Designing a minibinder against a Fic family protein

The target is a Fic family protein from Parasutterella, possibly a single domain of it: MKKWCYEVNEKRNELLKSGDIYDKYLFTFESHLDLLTIHPWVDGNGRTSRLVMNQLQFELGLIPAKILKEDIAEYIDALIKAREGHDPSVFSSFMMALHIRNLQAEITEFKKSQEVSEDKTIFS

The starting binder: MSAAERRELKRFLRRLRRRARRKYPKRLEAIEEIIDLLEAGLDTDDPRIQMKSATAITLLRRMQ

The two are predicted to dock like this:
């Protein structure tokens, strides 16, 4: 735990100086996987560890990556596969794809709310 | 975000559209809808939507 905190804090400071958005997300996803490997089952479904990941993302100036209720099963599956296969990229690739999909959905919902609002204004 | 950054992301979206026409013609309509969504998001006045769009495009580019 102390080693994890120290290494994460050093890397965060480095990335704040010169890291791009992709490298920042990759670091947060890999750090999340590492934390769960050190402290498996701390809260049963990783909720506390995800809050820590989201705080790190906030500190790096990122949009926090959310895992929605409907995605929890795939998220747990990706964690297990990455650990058992000794391949962190299985997890980080899953999280990247999930975050992109959720961002697209949010942009879509914004567009829909504008269209609904404009329609009501026109007919009112 | 800077005008230069926005132009760079739009150039990537144009390249992605051309690649999709060559490699994924059966899925082209769906891919073009996503590209159009992201480009419109870059052009919005809402900075949160602009940042979400830029983030999604940047991640897509690096995952290629």
């Amino acid at each position: 735990m102390k080693k994890w905190c120290y290494e994460v804090n050093e890397k965060r400071n480095e990335l704040l100086k010169s890291g791009d958005i992709y490298d920042k997300y990759l670091f947060t996803f890999e750090s999340h996987l590492d934390l769960l490997t050190i402290h498996p089952w701390v809260d049963g479904n990783g909720r506390t560890s995800r809050l820590v990941m989201n705080q790190l993302q906030f500190e790096l100036g990122l949009i926090p990556a959310k895992i929605l209720k409907e995605d929890i099963a795939e998220y747990i599956d990706a964690l297990i596969k990455a650990r058992e296969g000794h391949d962190p990229s299985v997890f980080s690739s899953f999280m990247m794809a999930l975050h992109i999909r959720n961002l697209q959905a949010e942009i879509t919902e914004f567009k829909k709310s504008q269209e609904v609002s404009e329609d009501k204004t026109i007919f009112s | 975000m800077s005008a230069a950054e926005r132009r760079e992301l739009k150039r990537f979206l144009r390249r992605l559209r051309r690649r999709a026409r060559r490699k994924y013609p059966k899925r082209l309509e769906a891919i073009e809808e996503i590209i159009d969504l992201l480009e419109a998001g870059l052009d919005t006045d809402d900075p949160r939507i602009q940042m979400k769009s830029a983030t999604a495009i940047t991640l897509l580019r690096r995952m290629q």

Every structure and outcome here is a model's prediction, and none has been checked by experiment.

1. Swapped into the starting design, A56N is predicted to impair binding severely. Each mutant is compared with the baseline, the best design so far, which at this point is the starting one. Binder A56, in helix 3, lies against the target's L103, whereas the asparagine mutant cannot be placed on the target with confidence. A likely reading is that a larger, polar side chain fits poorly where a methyl group meets a leucine. A56 stays.

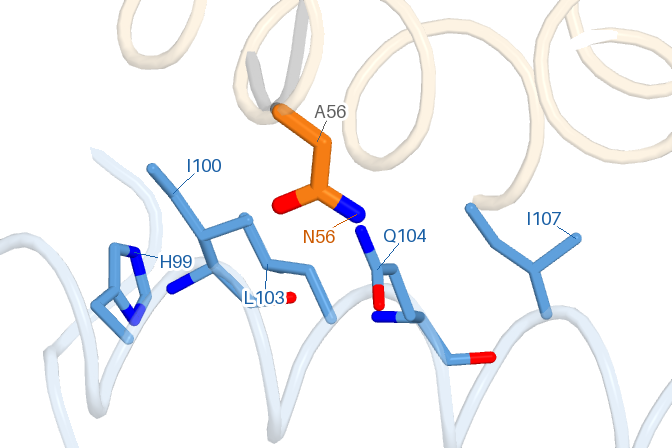
A56N, laid onto the earlier design's pose near target I100, L103 and Q104, with the old side chain gray, the new one orange and target residues blue. Each close-up shows one of several predicted models, with close polar atoms joined by dashes; a bond that most other predictions lack is treated as absent in the text.

2. The expectation for D46W is that it greatly weakens binding. Binder D46 sits in a loop and touches the target's F110. Tryptophan might seem a natural partner for that ring, but the model finds no reliable arrangement of the complex. The loop may be unable to accommodate so much bulk, and the swap is dropped.

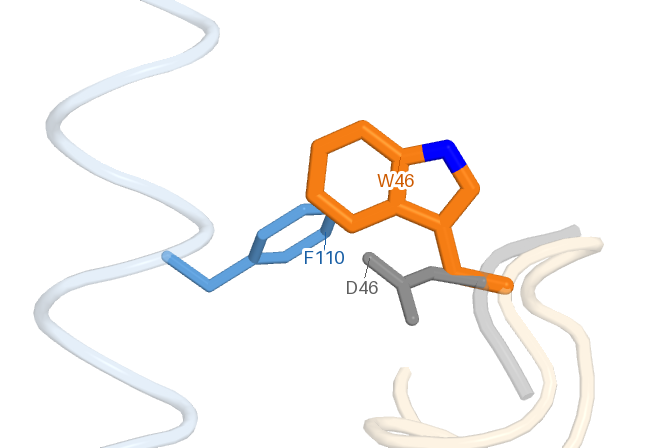
D46W, laid onto the earlier design's pose beside target F110.

3. In the model, L37K renders the binder far less sticky toward the target. From binder helix 2, L37 rests against the target's I107, while lysine only grazes Q104, I107 and T108. The swap trades a hydrophobic contact for a charge with no acidic partner among those residues, which probably explains the loss. The baseline keeps leucine.

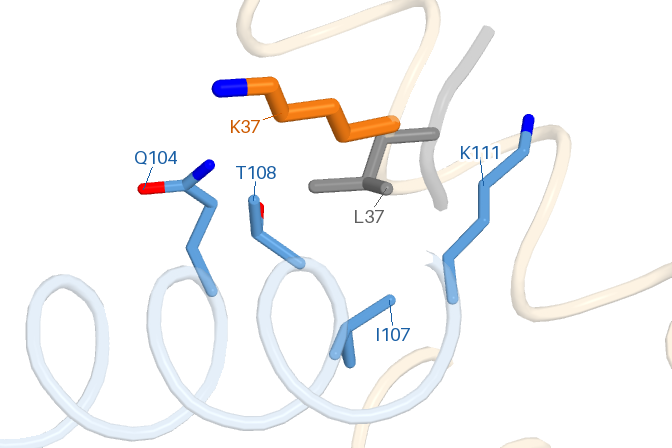
L37K with target Q104, I107, T108 and K111.

4. For this binder, A56L with R62H is predicted to hinder binding. Leucine at 56 reaches beyond the target's L103 to I100 and Q104. Near the end of helix 3, histidine at 62 keeps arginine's contact with target Y22 but gives up its salt bridges to D20 and D23. The rest of the interface shifts too: binder I34, L37 and M63 gain contacts, while I49, L59 and L60 lose their hold on target I107, Y25 and I100, respectively. Crowding at 56, lost charge at 62 or both could be responsible, and neither swap is kept.

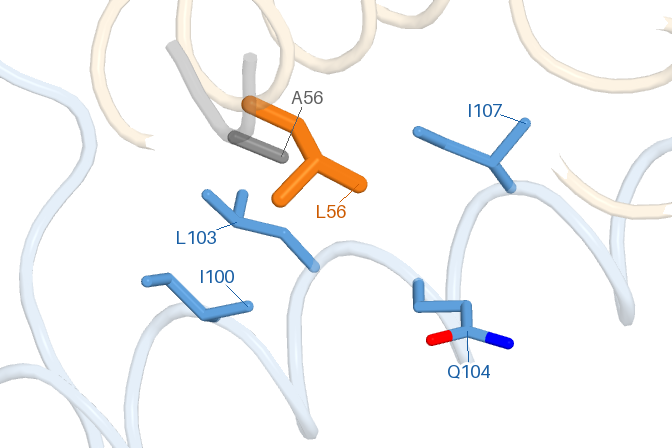
A56L with target I100, L103, Q104 and I107.

5. Introduced into the baseline, L59F sharply impairs predicted binding. Binder L59, in helix 3, nestles among the target's Y22, Y25, M96 and I100. Phenylalanine retains these neighbors and adds H99, but binder A56 parts from target L103, and binder L60 from target I100. The site appears to be tuned to leucine's shape, so that a ring fits only at the expense of nearby contacts. L59 remains.

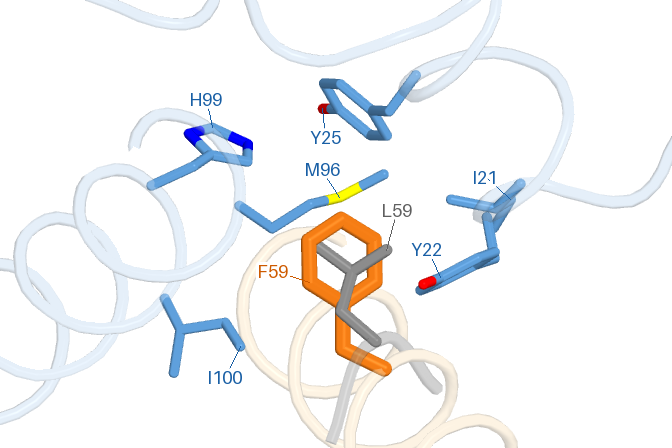
L59F among target Y22, Y25, M96, H99 and I100.

6. The prediction is that R62K with M63F weakens binding by a wide margin. Lysine at 62 still touches the target's Y22 and pairs with D20, but loses D23. Phenylalanine at 63 extends methionine's contact with target M96 to S93 and A97, while binder L59 loses M96. The ring may displace its neighbor from that patch, although this mutant alone cannot separate the two swaps. Both are discarded.

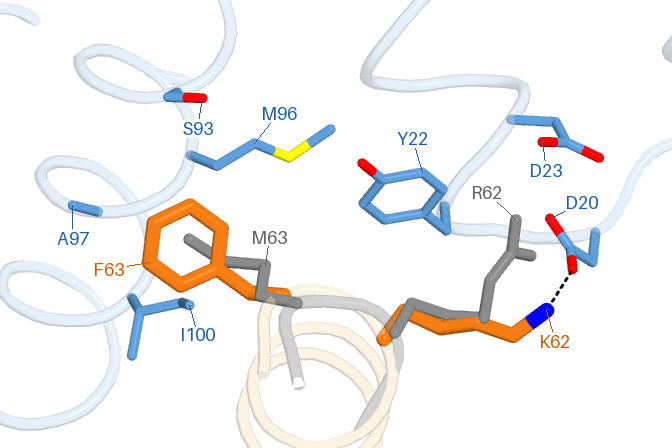
R62K and M63F with target D20, Y22, D23, S93, M96 and A97.

7. As modelled, I49V leaves the binder much less sticky. Binder I49, early in helix 3, spans the target's I107 and F110. Valine is shorter by a single carbon and reaches only F110. The side chain is still hydrophobic, so the cost probably comes from the gap left beside I107. Isoleucine is retained.

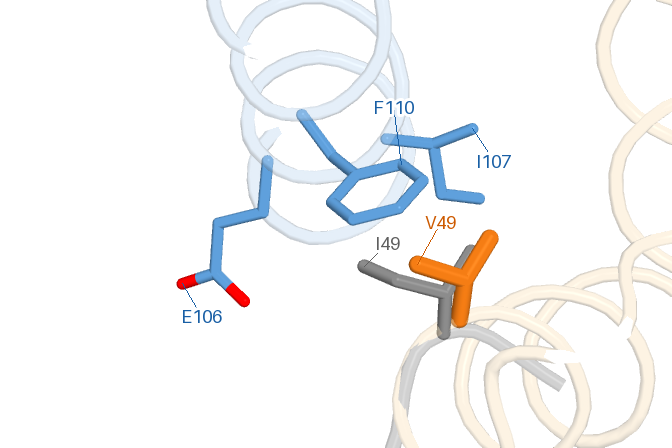
I49V with target E106, I107 and F110.

8. For this binder, L59M with R62K is expected to hinder binding greatly. In the baseline, L59 fills the site between target Y22, Y25, M96 and I100, and R62 pairs with D20 and D23. The mutant has no dependable placement, so there are no new contacts to compare. Flexible methionine may be a poor substitute for leucine's branched shape, but either swap could contribute. The baseline is unchanged.

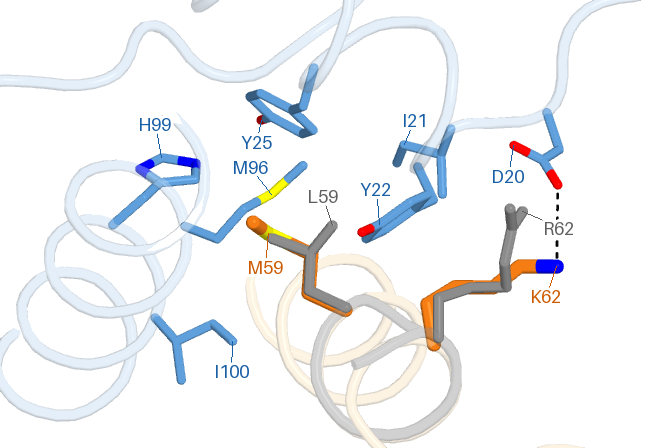
L59M and R62K with target D20, Y22, Y25, M96 and I100.

9. Placed in the baseline, L60M is predicted to boost binding. Position 60 in binder helix 3 touches the target's I100 both before and after the swap, so the contacts do not explain the gain. Possibly the unbranched methionine settles more comfortably against the isoleucine. This mutant becomes the baseline.

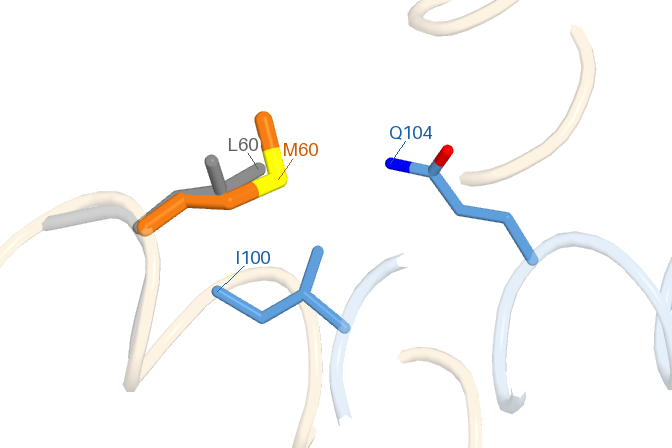
L60M with target I100 and Q104.

10. The computed outcome is that L59V weakens binding a great deal. Valine keeps the target's M96 and I100 but falls short of Y22 and Y25, both of which leucine reaches. Since a larger residue also fared badly here, the site seems to require a close match in size and shape. L59 is kept.

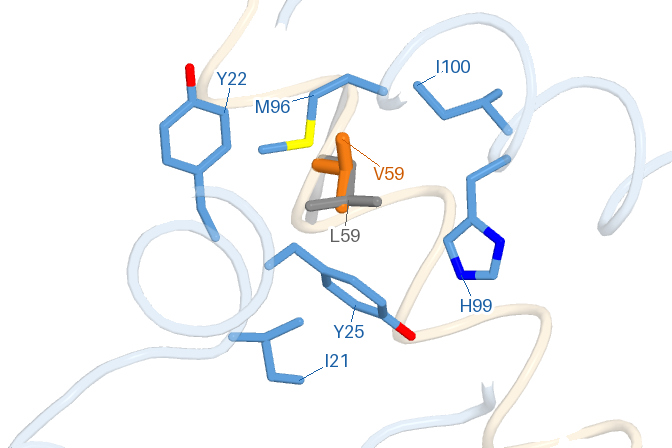
L59V with target Y22, Y25, M96 and I100.

11. In the prediction, M51Y with T55M makes the binder far less sticky. Both positions lie in helix 3. Tyrosine at 51 keeps the contact with target I63 and adds a hydrogen bond to the backbone of G61. Methionine at 55 adds target I21 and I63 to threonine's Y25 and L103. Elsewhere, however, binder K52 loses target I107 and binder L59 loses target M96. The new contacts may pull the helix out of its better seating, though we cannot say which swap is responsible. Neither goes forward.

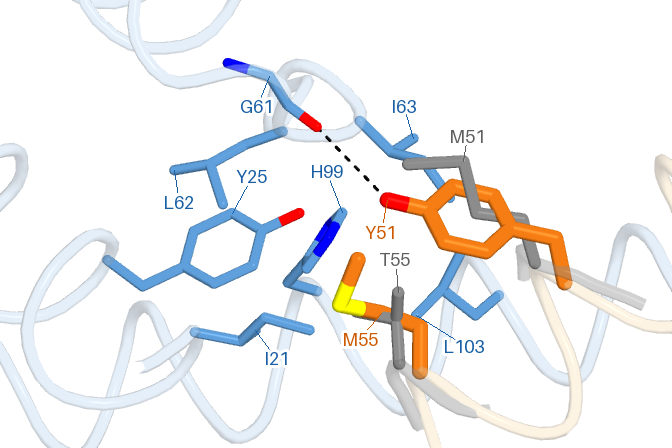
M51Y and T55M with target I21, Y25, G61, I63 and L103.

12. For this binder, L37K with L59I hinders predicted binding severely. In the current baseline L37 touches the target's Q104 and I107, and lysine exchanges these for T108. Isoleucine at 59 holds target Y25, M96 and I100 but misses Y22, perhaps because it branches closer to the backbone than leucine does. L37K was very costly by itself in mutant 3, so this result says little about L59I alone. Both leucines stay.

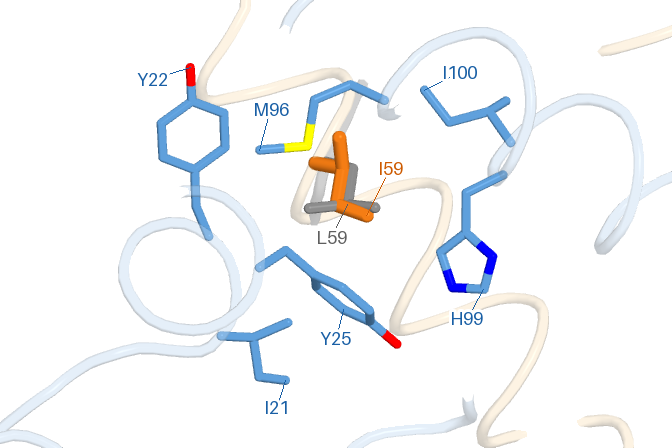
L59I with target Y22, Y25, M96 and I100.

13. Swapped into the baseline together, A40F and T55I are predicted to boost binding. Binder A40, in helix 2, has no steady partner, whereas phenylalanine lies against the target's I107, F110 and K111, and the nearby binder loop residue T44 also comes to touch F110. Isoleucine at 55 keeps threonine's branched shape, replaces its hydroxyl with hydrocarbon, and adds target I21 and I63 to Y25 and L103. Both swaps plausibly bury more hydrophobic surface, and the credit cannot be divided. Notice that methionine at 55 touched the same residues in mutant 11, so a set of neighbors does not by itself settle an outcome. The double mutant is the new baseline.

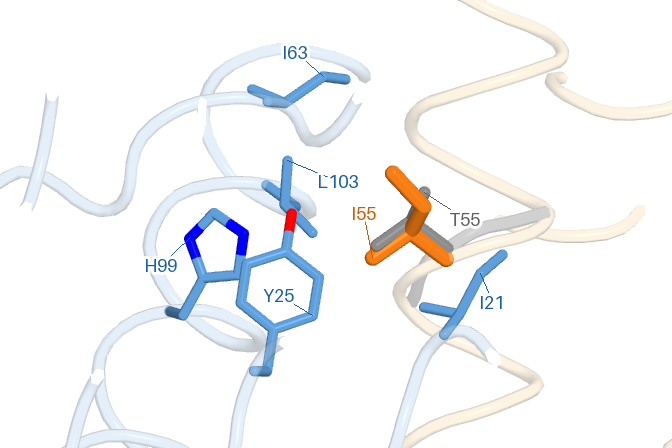
T55I with target I21, Y25, I63 and L103.

14. The expectation is that F40S with A56V weakens binding. Serine at 40 gives up the ring's contacts with target I107, F110 and K111, while valine at 56 adds target Q104 to L103. Binder L37, T44 and M60 also lose target Q104, F110 and I100, respectively. The result fits both a useful ring at 40 and limited room at 56, without isolating either. F40 and A56 remain.

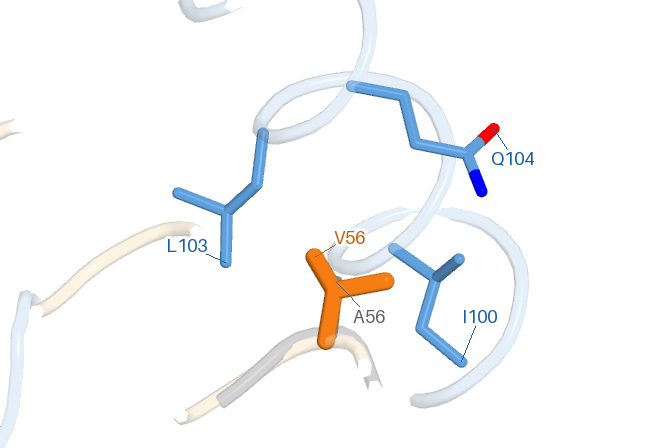
A56V with target I100, L103 and Q104.

15. By the model's estimate, R62K renders the binder about as sticky as before. Lysine keeps the salt bridge to target D20 and the contact with Y22, and loses the bridge to D23, which therefore seems dispensable. This suggests that M63F and L59M drove the losses in mutants 6 and 8, although those were built on an earlier baseline. With no clear gain, arginine stays.

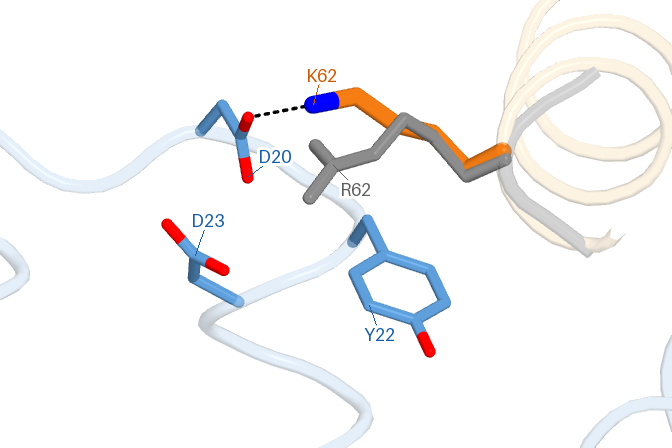
R62K with target D20, Y22 and D23.

16. For this binder, I49F with S53I is predicted to be a major hindrance. In the baseline, I49 meets the target's I107 and F110, and S53, one turn along helix 3, just brushes I107. With both enlarged, the model cannot settle on a bound arrangement. Overfilling the space around I107 is a plausible cause, but either swap might be enough. Both are set aside.

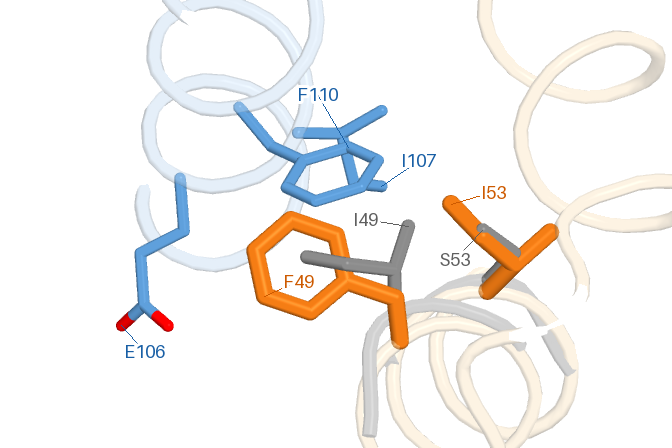
I49F and S53I with target E106, I107 and F110.

17. Added to the baseline, S53R drastically impairs predicted binding. Serine makes only glancing contact with the target's I107, yet the arginine mutant has no trustworthy position on the target. Taken with mutant 16, this suggests that 53 has little room for a large side chain, whether charged or hydrophobic. Serine is kept.

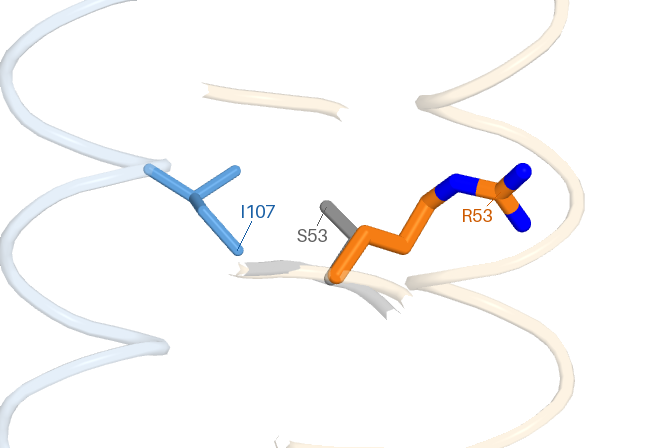
S53R beside target I107.

18. The prediction is that D46N with K52W weakens binding. Asparagine at 46 still touches the target's F110. Tryptophan at 52, in helix 3, keeps lysine's neighbors, target I63, L103, E106 and I107, but cannot form its salt bridge to E106. Binder T44 also slips off F110. Lysine probably suits this site because its hydrocarbon stem covers hydrophobic residues while its tip pairs with the acid, but D46N may share the blame. Neither swap is adopted.

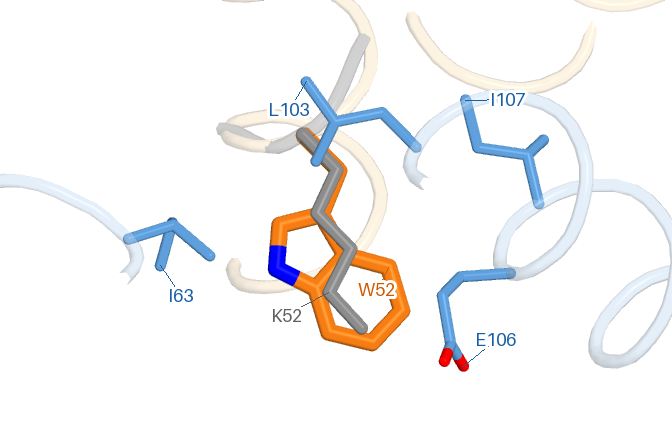
K52W with target I63, L103, E106 and I107.

The best design overall is mutant 13, which carries A40F, T55I and L60M. It is predicted to bind far better than the starting design, and its interface is modelled with confidence.

Its sequence is: MSAAERRELKRFLRRLRRRARRKYPKRLEAIEEIIDLLEFGLDTDDPRIQMKSAIAITLMRRMQ

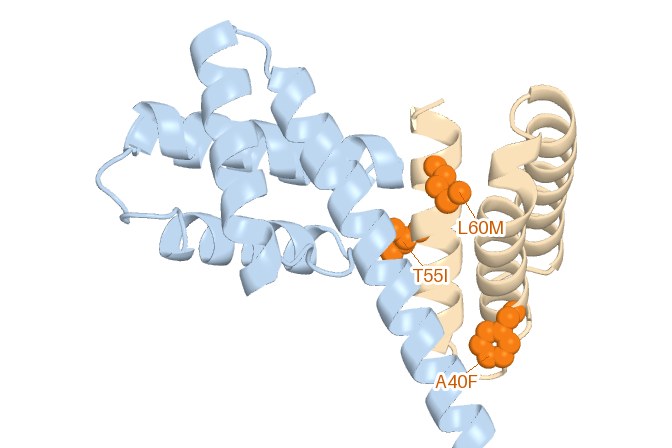
The final complex, with the target pale blue, the binder pale orange and the side chains that differ from the start shown as orange spheres.

For this target, the predictions favor a closely fitted hydrophobic face, carried by binder helix 3 and supported by helix 2. At one end, they favor leucine at binder 59, among target Y22, Y25, M96 and I100, with methionines at 60 and 63 against target I100 and M96. At the other, they favor binder L37 against target I107 and binder I49 across I107 and F110. An aromatic ring at binder 40, beside target F110, and isoleucine at binder 55, between target I21, Y25, I63 and L103, are favored as a pair.

Positive charge appears useful where the target offers an acid: lysine at binder 52 for E106, and arginine or lysine at binder 62 for D20. The predictions also favor keeping binder 53 and 56 small. They argue against lysine at 37, tryptophan at 46, shortening 49, reshaping 59 and, less directly, a ring at 63. Above all, they disfavor extra bulk that wins new contacts while prying established ones apart.